# Tuning a minibinder against a histidine phosphatase family protein

The target is an Actinomycetes histidine phosphatase family protein, possibly a single domain of it: MELALVRHAEPDRPEDQELRRDPGLSTAGREQARALAHRLRRGTWSALYASPQRRASETAAVIADVLGLEPRIAAGLAEFDYGRPYIHLEDLMRTGNDMMAAFRREDFSAYGTDAETIRHNSIEAIESIIAEHPGKRVVVVTHGAVINSFVGSFLGSKKLVFHHPTYTGVTQVMASRRGDREITCLNDSTHLRLPWPALCEQEMR

The starting binder has 81 residues: MKSPYGPGTVLFQVDFPDKDAVKETVSLFKKSGIKRAIVFGPKSLDPSSSDFEVFTFDSEADDDDFEKTLEELLDYLDTLN

Predicted structure:
């Protein structure tokens, strides 16, 4: 079976404080999601899963409209900030914020959790999807820590934050029934810069 | 749809200037038995090393240079199959 693990598109920055806690997509984020959806439409997909957080579920809604699939919400696909105010990771990275340094040290205590719990929940959620869809191709709209937890588990990473998934970045994994996991791309967002048909024409080789 | 990158090859796109994260990721590729990486990222983050084949594409190039770079990648992939 094949997974396309997708980080949600760019979240909005609304002035309303309540909306800022769990933002939907920005205008740019909707365009990112459309570009991804057109890339995905060149393939055949059996299922679409999304995190319950609005930035992920709205990304999935754009994909769903193009693919003709109903998104399935899975709680285990949520980021560790679920139920707490959203903080834009891109802002933390640009400023060298102490919170980003804490995440690199695997200190998630500010969120009432730990890296072991994050890994366990993320891996369990994705492995459950794999088990449910033998021989199928599935899109999963989720978050950076979920993608890193799953990919890191079979690459042998001792760090949760070993790379930074971007908005609509695609991490593609081949998963066999024997338990083999093989990555074919990590954080591929080329659909945002160039028309995907040019790159897709090379996939037939 | 199949990956255009061939056996033992991973495309890795780098959008954030985090040299430590890039080095960690390339180290994981080597440990997992991946033979080469195709890296799209800022030229300053080129993770090339003597013990792992890396084909780096400058993601910060202008559109004309980026399109030329993509054509070079496609030509390179043709040589692998």
């Amino acid at each position: 079976m094949e997974l396309a693990l997708v980080r949600h598109a760019e979240p909005d920055r609304p002035e309303d404080q309540e909306l800022r806690r769990d933002p939907g997509l920005s205008t740019a984020g909707r365009e990112q999601a459309r570009a991804l959806a057109h890339r995905l439409r060149r393939g055949t997909w059996s299922a679409l899963y999304a995190s319950p957080q609005r930035r992920a579920s709205e990304t999935a809604a754009v994909i769903a409209d193009v693919l003709g699939l109903e998104p399935r919400i899975a709680a285990g696909l949520a980021e560790f900030d679920y139920g707490r105010p959203y903080i834009h990771l891109e802002d933390l990275m640009r400023t060298g914020n102490d919170m980003m340094a804490a995440f690199r040290r695997e200190d998630f205590s500010a969120y009432g959790t730990d890296a072991e719990t994050i890994r366990h929940n993320s891996i369990e959620a994705i492995e459950s999807i794999i088990a449910e869809h033998p021989g199928k191709r599935v899109v999963v709209v989720t978050h950076g820590a979920v993608i890193n937890s799953f990919v890191g588990s079979f690459l042998g990473s001792k760090k949760l934050v070993f790379h930074h998934p971007t908005y609509t970045g695609v991490t593609q994994v081949m998963a066999s029934r024997r338990g083999d996991r093989e990555i074919t791309c990590l954080n591929d967002s080329t659909h945002l810069r160039l028309p995907w048909p040019a790159l897709c024409e090379q996939e037939m080789r | 749809m199949k990956s255009p990158y061939g056996p033992g090859t991973v495309l890795f796109q780098v959008d954030f200037p985090d040299k430590d994260a890039v080095k960690e990721t390339v180290s994981l590729f080597k440990k997992s038995g991946i033979k080469r990486a195709i890296v799209f990222g800022p030229k300053s983050l080129d993770p090339s090393s003597s013990d792992f084949e890396v084909f780096t594409f400058d993601s910060e190039a202008d559109d004309d240079d980026f399109e030329k770079t993509l054509e070079e990648l496609l030509d390179y992939l043709d040589t692998l199959n």

The site centers on target strand Glu182 to Asp188, which pairs with the binder's first strand. Target Leu155 and Phe162 meet the binder's first helix on one side, while target Thr190, Arg193 and Leu199 line the other. All structures and binding outcomes here are computed, not measured. Each variant is built on the reference, meaning the best design so far, and compared with it.

## 1. Asp65Ser

Binder Asp65, in the second helix, has no stable target contact. Carrying Asp65Ser, the binder is predicted to attach about as firmly. Serine finds no partner either, which probably explains the tie, and the reference stays.

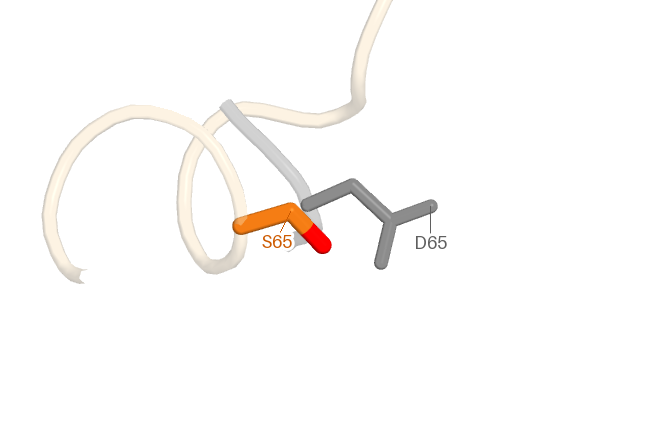
Asp65Ser, with the old side chain gray and the new one orange; target residues, otherwise blue, are too distant to appear. Each close-up shows one of several predicted models, with close polar atoms joined by dashes; only those that persist from model to model count as bonds in the text.

## 2. Leu11Tyr/Gln13Lys/Asp18His/Thr25Tyr

Binder Leu11 and Gln13 pair with the backbone of target Leu186, and Gln13 also hydrogen-bonds to target Ser189 and Thr190. Loop residue Asp18 forms a salt bridge with target Arg104, and helical Thr25 bonds to the backbone of target Phe162.

What this set does, basically, is reduce predicted binding, so it is dropped. Both tyrosines find packing, but of those bonds only position 11's survives, and His18 disengages. The lost polar contacts may be responsible, though no substitution is isolated.

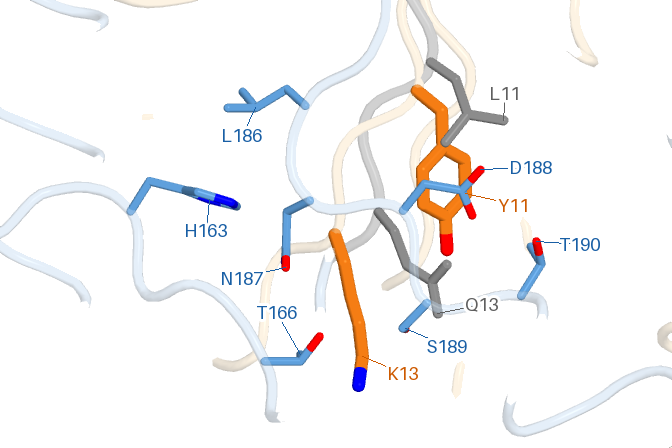
Gln13Lys and Leu11Tyr beside target His163, Thr166 and Leu186 through Thr190.

## 3. Phe12Met

Phe12, on the binder's first strand, rests against target His163 and Leu186. Predicted target engagement with methionine is comparable to the reference, which stands. Met12 retains only the Leu186 contact, suggesting that another hydrophobic side chain can serve here.

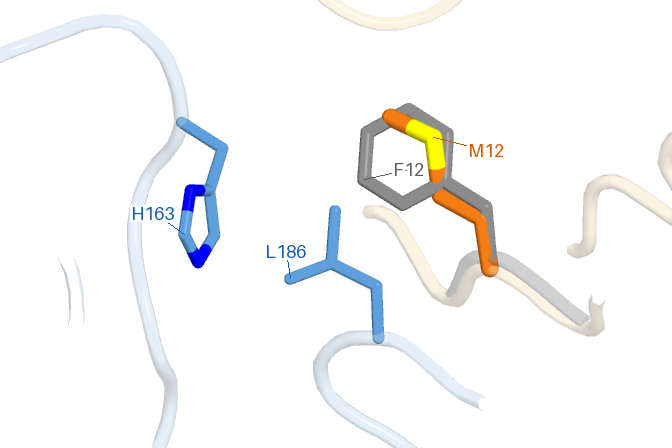
Phe12Met with target His163 and Leu186.

## 4. Phe12Tyr/Phe52Tyr

Two binder rings gain hydroxyls: Phe12, against target His163 and Leu186, and Phe52, on the third strand with no lasting contact. The computed verdict is a gain, making this the reference.

Tyr12 keeps target Leu186, Tyr52 remains unengaged, and binder Asp15 loses its hydrogen bond to target Thr166. These contacts do not explain the improvement.

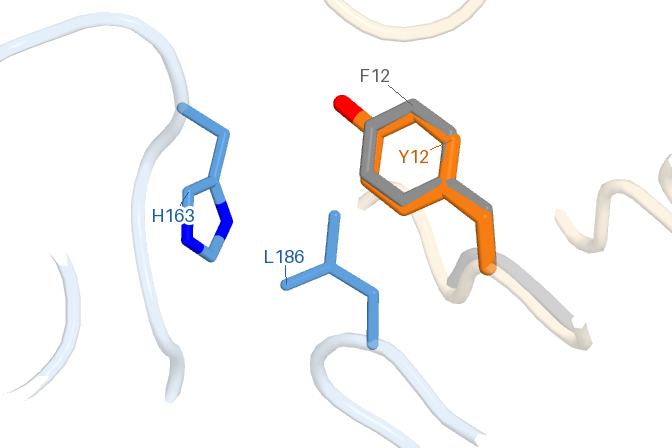
Phe12Tyr with target His163 and Leu186.

## 5. Tyr5Met/Gln13Tyr/Ser32Val/Leu77Trp

Binder Tyr5 grazes the target strand and Leu199, Gln13 pairs with that strand, Ser32 brushes target Leu155, and Leu77 has no regular partner. With all four replaced, the binder is expected to hold about equally well, so none is kept.

Met5 and Val32 settle against target Leu199 and Leu155 respectively. Tyr13 preserves the backbone bonds, perhaps explaining why its ring is tolerated.

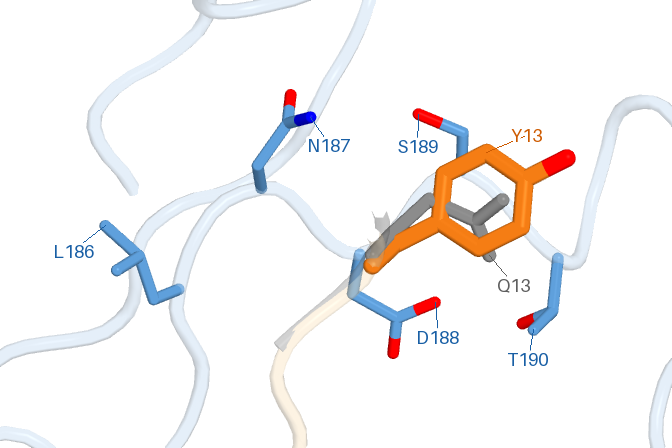
Gln13Tyr along target Leu186 through Thr190.

## 6. Ser3Leu/Phe16Leu

In the binder's loops, Ser3 touches target Thr184, and Phe16 touches target Met93 and His164. The pair basically leaves predicted binding as it was, and the reference holds. Leu3 moves to target Trp196, while Leu16 keeps both partners, so aromaticity there seems optional.

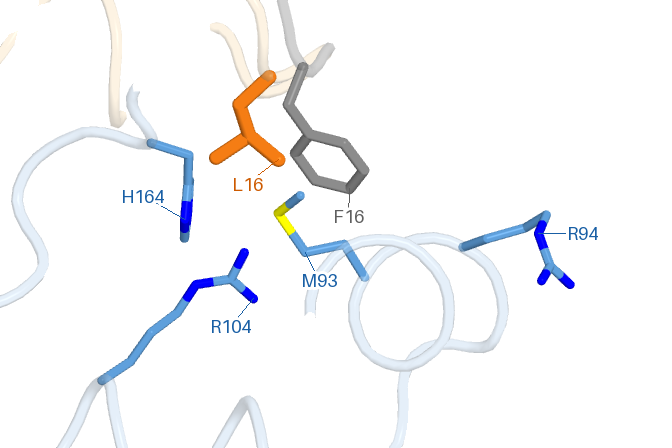
Phe16Leu among target Met93, Arg94, Arg104 and His164.

## 7. Val54Ile/Ala61Glu

Binder Val54, on the third strand, lacks a steady contact, while loop residue Ala61 bonds through its backbone to target Arg193. Modelled engagement improves, and both substitutions carry forward.

Glu61 keeps that bond and Ile54 stays unengaged. Binder Tyr12 and Phe66 gain packing against target His163 and Thr190 respectively. A negative charge near the arginine may help, but Glu61 shows no salt bridge, and neither substitution is tested alone.

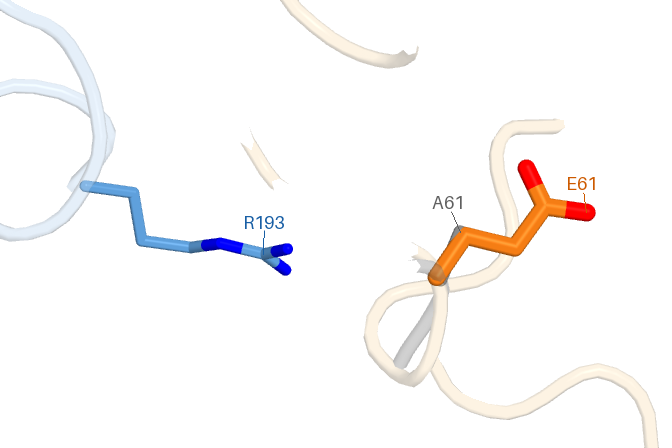
Ala61Glu beside target Arg193.

## 8. Met1Phe/Phe16Gln/Asp18Ile/Ser32Trp

Binder Met1 touches target Met174, Phe16 touches target Glu90 and Met93, Asp18 pairs with target Arg104, and Ser32 skims target Leu155. The predicted verdict is a large loss, and the set is discarded.

Ile18 and Trp32 find new packing and Gln16 keeps target Met93, but Phe1 disengages. The salt bridge disappears, as do two backbone bonds to target Arg193. Added hydrophobic bulk apparently fails to compensate.

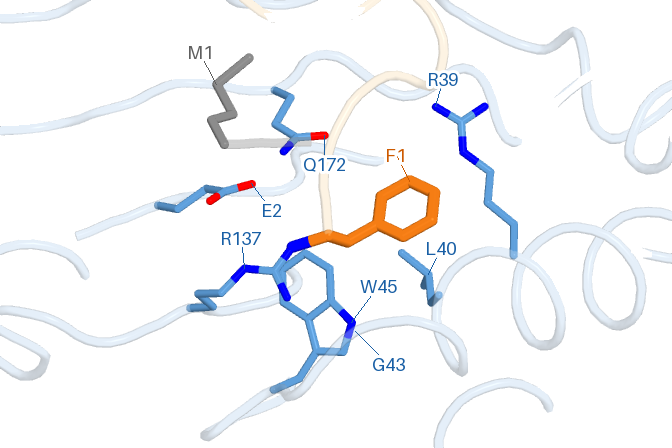
Met1Phe, with the old binder overlaid on the new pose, near target Glu2, Trp45, Arg137 and Gln172.

## 9. Gln13Arg/Asp63Glu

Binder Gln13 hydrogen-bonds to target Ser189 and Thr190, and Asp63, in the second helix, forms a salt bridge with target Arg193. Carrying both substitutions, the binder is predicted to attach less firmly, so neither stays.

Arg13 keeps the strand pairing but loses the side-chain bonds, Glu63 loses the bridge, and the pose shifts. Either loss could matter, and conserving charge evidently need not conserve a salt bridge.

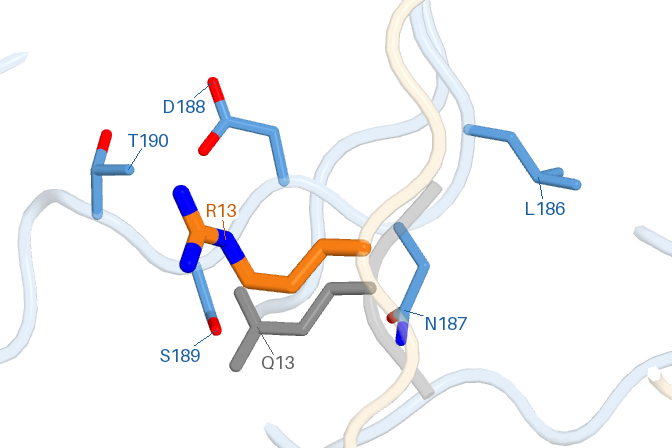
Gln13Arg along target Leu186 through Thr190.

## 10. Met1Leu/Pro4Trp/Asp18Tyr/Leu28Trp

Binder Met1 and Pro4 touch target Met174 and Met204 respectively, and Asp18 pairs with target Arg104. Helical Leu28 nestles among target Leu155, Ser157 and Phe162.

What these substitutions do is sharply reduce predicted binding, and they are dropped. The binder cannot be placed reliably, so its new contacts are unknown. Crowding by Trp28 and removal of the Asp18 charge are plausible causes.

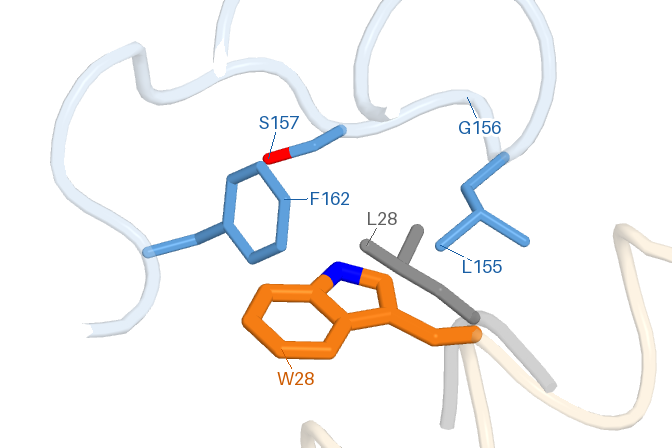
Leu28Trp with target Leu155, Gly156, Ser157 and Phe162.

## 11. Phe40Tyr

Phe40, on the binder's second strand, has no persistent target contact in the current reference. With tyrosine, predicted engagement improves, giving a new reference.

Tyr40 hydrogen-bonds to target Asp188 and lies against target Leu199. The pose shifts: binder Leu11 gains target Cys185 and Cys200, while some N-terminal contacts go, including binder Tyr5's bond to Asp188. The hydroxyl is the only chemical change, and it probably helps by donating a hydrogen bond to the carboxylate.

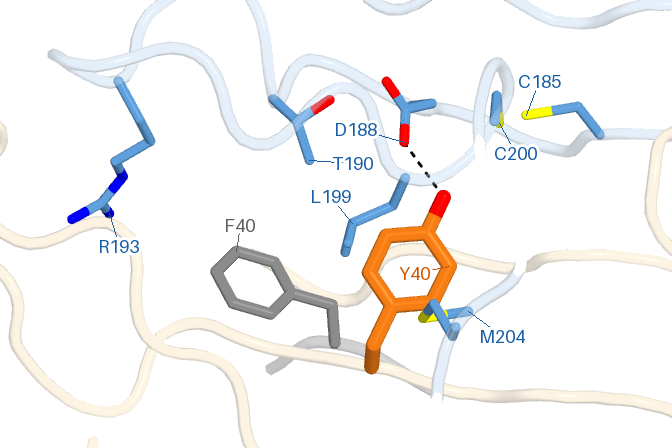
Phe40Tyr among target Cys185, Asp188, Thr190, Arg193 and Leu199.

## 12. Glu72Asp

Glu72 sits in the binder's second helix, off the interface. The computed verdict on shortening it is neutral, and the reference stays. Asp72 is likewise out of reach, consistent with the tie.

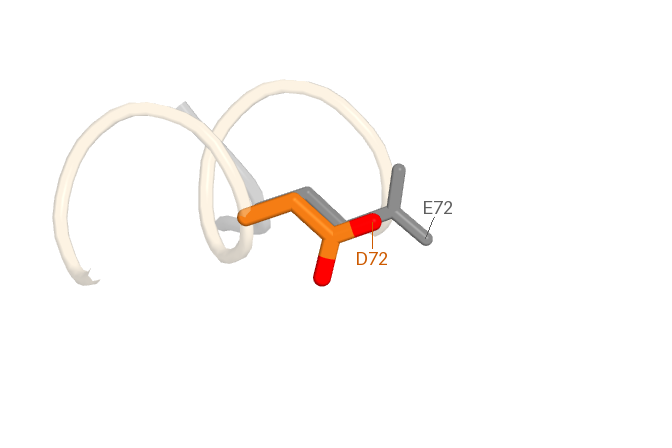
Glu72Asp, with no target residue near enough to draw.

## 13. Tyr5Phe/Tyr76Phe

Binder Tyr5 now hydrogen-bonds to the backbone of target Leu199, while helical Tyr76 has no stable partner. Without their hydroxyls, the binder is expected to attach about as firmly, and the reference is unchanged. Phe5 only grazes Leu199 and Phe76 stays unengaged, so that bond looks dispensable.

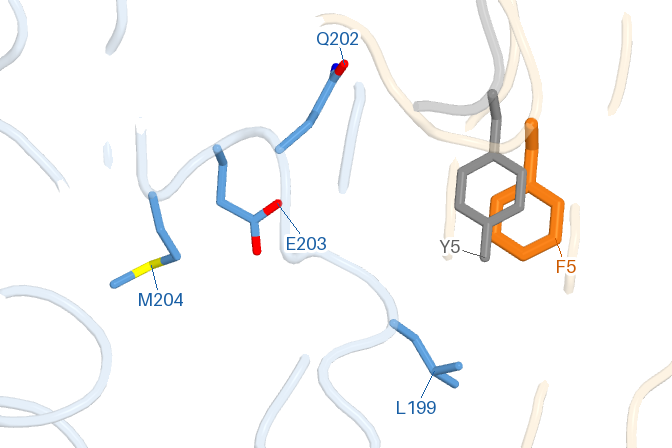
Tyr5Phe near target Leu199, Gln202, Glu203 and Met204.

## 14. Met1Asn/Gly8Lys

Binder Met1 brushes target Glu2 and Arg137, and loop residue Gly8 makes a backbone bond to target Glu182. Together the substitutions reduce predicted binding and are rejected.

Asn1 reaches target Met174, but Lys8 loses the backbone bond. The binder repositions, breaking the bonds from its Tyr40 and Ser44 to target Asp188 and Arg193 respectively. Glycine may allow a loop shape that lysine disfavors, though its effect is not isolated.

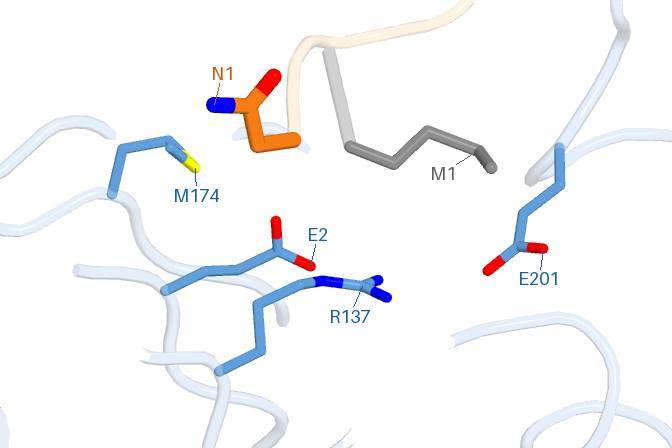
Met1Asn with target Glu2, Arg137, Met174 and Glu201.

## 15. Ser27Asn/Asp51Glu/Ser59Phe/Thr69Val

Binder Ser27 and Thr69 lie in helices and Asp51 and Ser59 in loops, all without sustained target contact. The predicted verdict is a gain, and all four join the reference. None of the replacements engages the target consistently either, so the contacts offer no explanation.

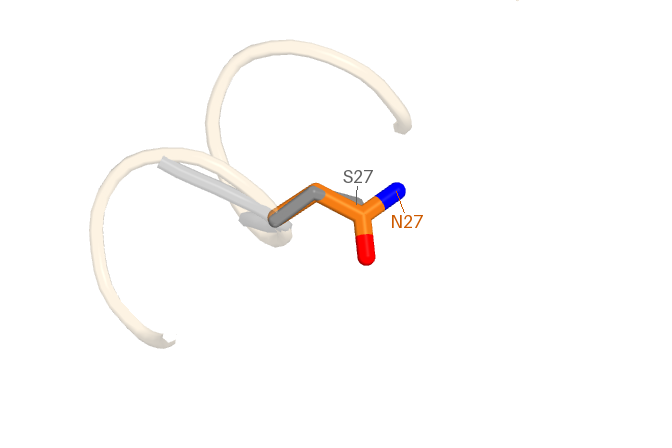
Ser27Asn, with no target residue within drawing range.

## 16. Lys2Leu

Lys2, near the binder's N-terminus, has no regular target partner. Modelled engagement with leucine is comparable to the reference, so lysine stays. Leu2 also remains free, and binder Val10 picks up target Cys185 without apparent benefit.

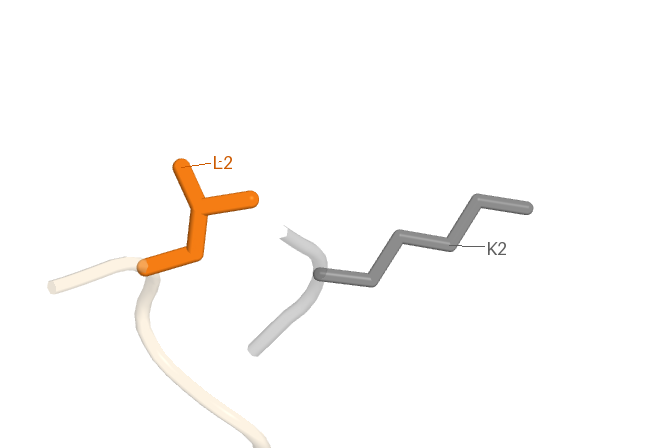
Lys2Leu, with the old binder overlaid on the new pose and no target residue close enough to show.

## 17. Glu24Gln/Tyr52Phe

Glu24, in the binder's first helix, forms a salt bridge with target Lys159. Binder Tyr52 by now lies against target Thr190, Arg193, Pro197 and Leu199. Substituting both basically leaves predicted binding as it was, and neither change is kept.

Gln24 loses the bridge, while Phe52 keeps similar packing, trading target Pro197 for Leu194. The bridge and the hydroxyl both appear nonessential.

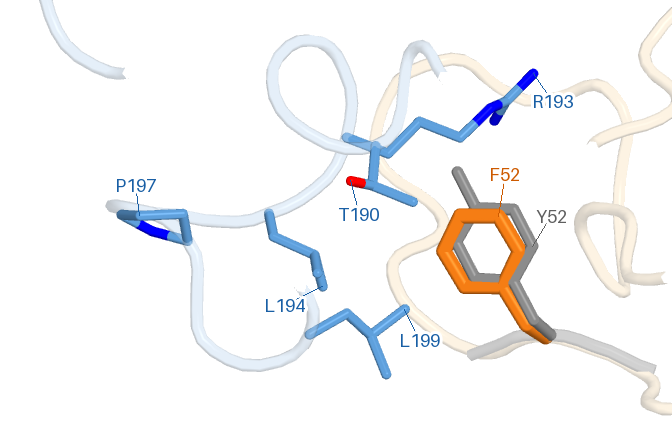
Tyr52Phe among target Thr190, Arg193, Leu194, Pro197 and Leu199.

## 18. Tyr5Asn/Ser49Thr

In the binder's loops, Tyr5 bonds to the backbone of target Leu199, and Ser49's backbone bonds to target Arg193. Carrying this pair, the binder is predicted to hold with similar firmness, so the reference stands. Asn5 bonds to the backbone of target Thr184 instead, and Thr49 only skims Arg193, suggesting some slack in these loops.

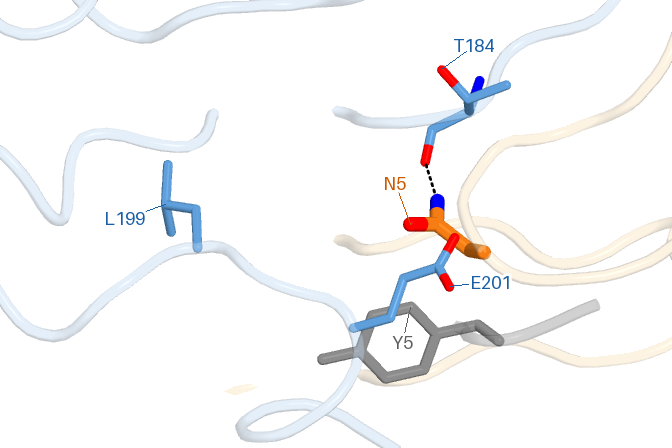
Tyr5Asn with target Thr184, Leu199 and Glu201.

## The resulting design and what the target wants

The best design is variant 15, which accumulates Phe12Tyr/Ser27Asn/Phe40Tyr/Asp51Glu/Phe52Tyr/Val54Ile/Ser59Phe/Ala61Glu/Thr69Val. It has a confidently modelled interface and is predicted to bind far better than the start.

Its sequence is: MKSPYGPGTVLYQVDFPDKDAVKETVNLFKKSGIKRAIVYGPKSLDPSSSEYEIFTFDFEEDDDDFEKVLEELLDYLDTLN

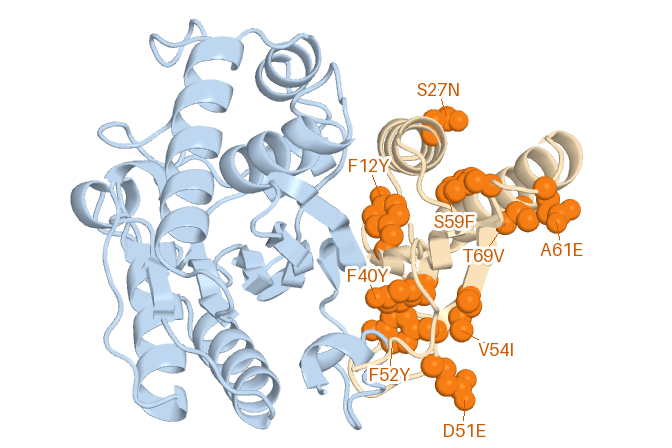
The final complex, with the target pale blue, the binder pale orange and side chains that differ from the start as orange spheres.

The predictions favor a binder strand paired with target Thr184 and Leu186 through positions 11 and 13, with an aromatic or hydrophobic residue at 12 covering Leu186. Glutamine at 13 adds bonds to target Ser189 and Thr190. Tyrosine is tolerated there, whereas both variants with a positive charge at 13 fare worse.

On one flank, they favor binder Tyr40 bonded to target Asp188, the only gain traced to a single substitution, alongside an aromatic ring at 52 and loop backbone bonds to target Arg193. On the other, the best design keeps hydrophobic Leu28 and Phe29 against target Leu155, a nonpolar residue at 16 against target Met93, and acidic Asp18 opposite target Arg104.

The predictions argue against trading polar anchors for bulk. Every variant replacing binder Asp18 loses ground, as do those with tryptophan at 28 or lysine at 8, although each of these changes comes with other substitutions that may share the blame.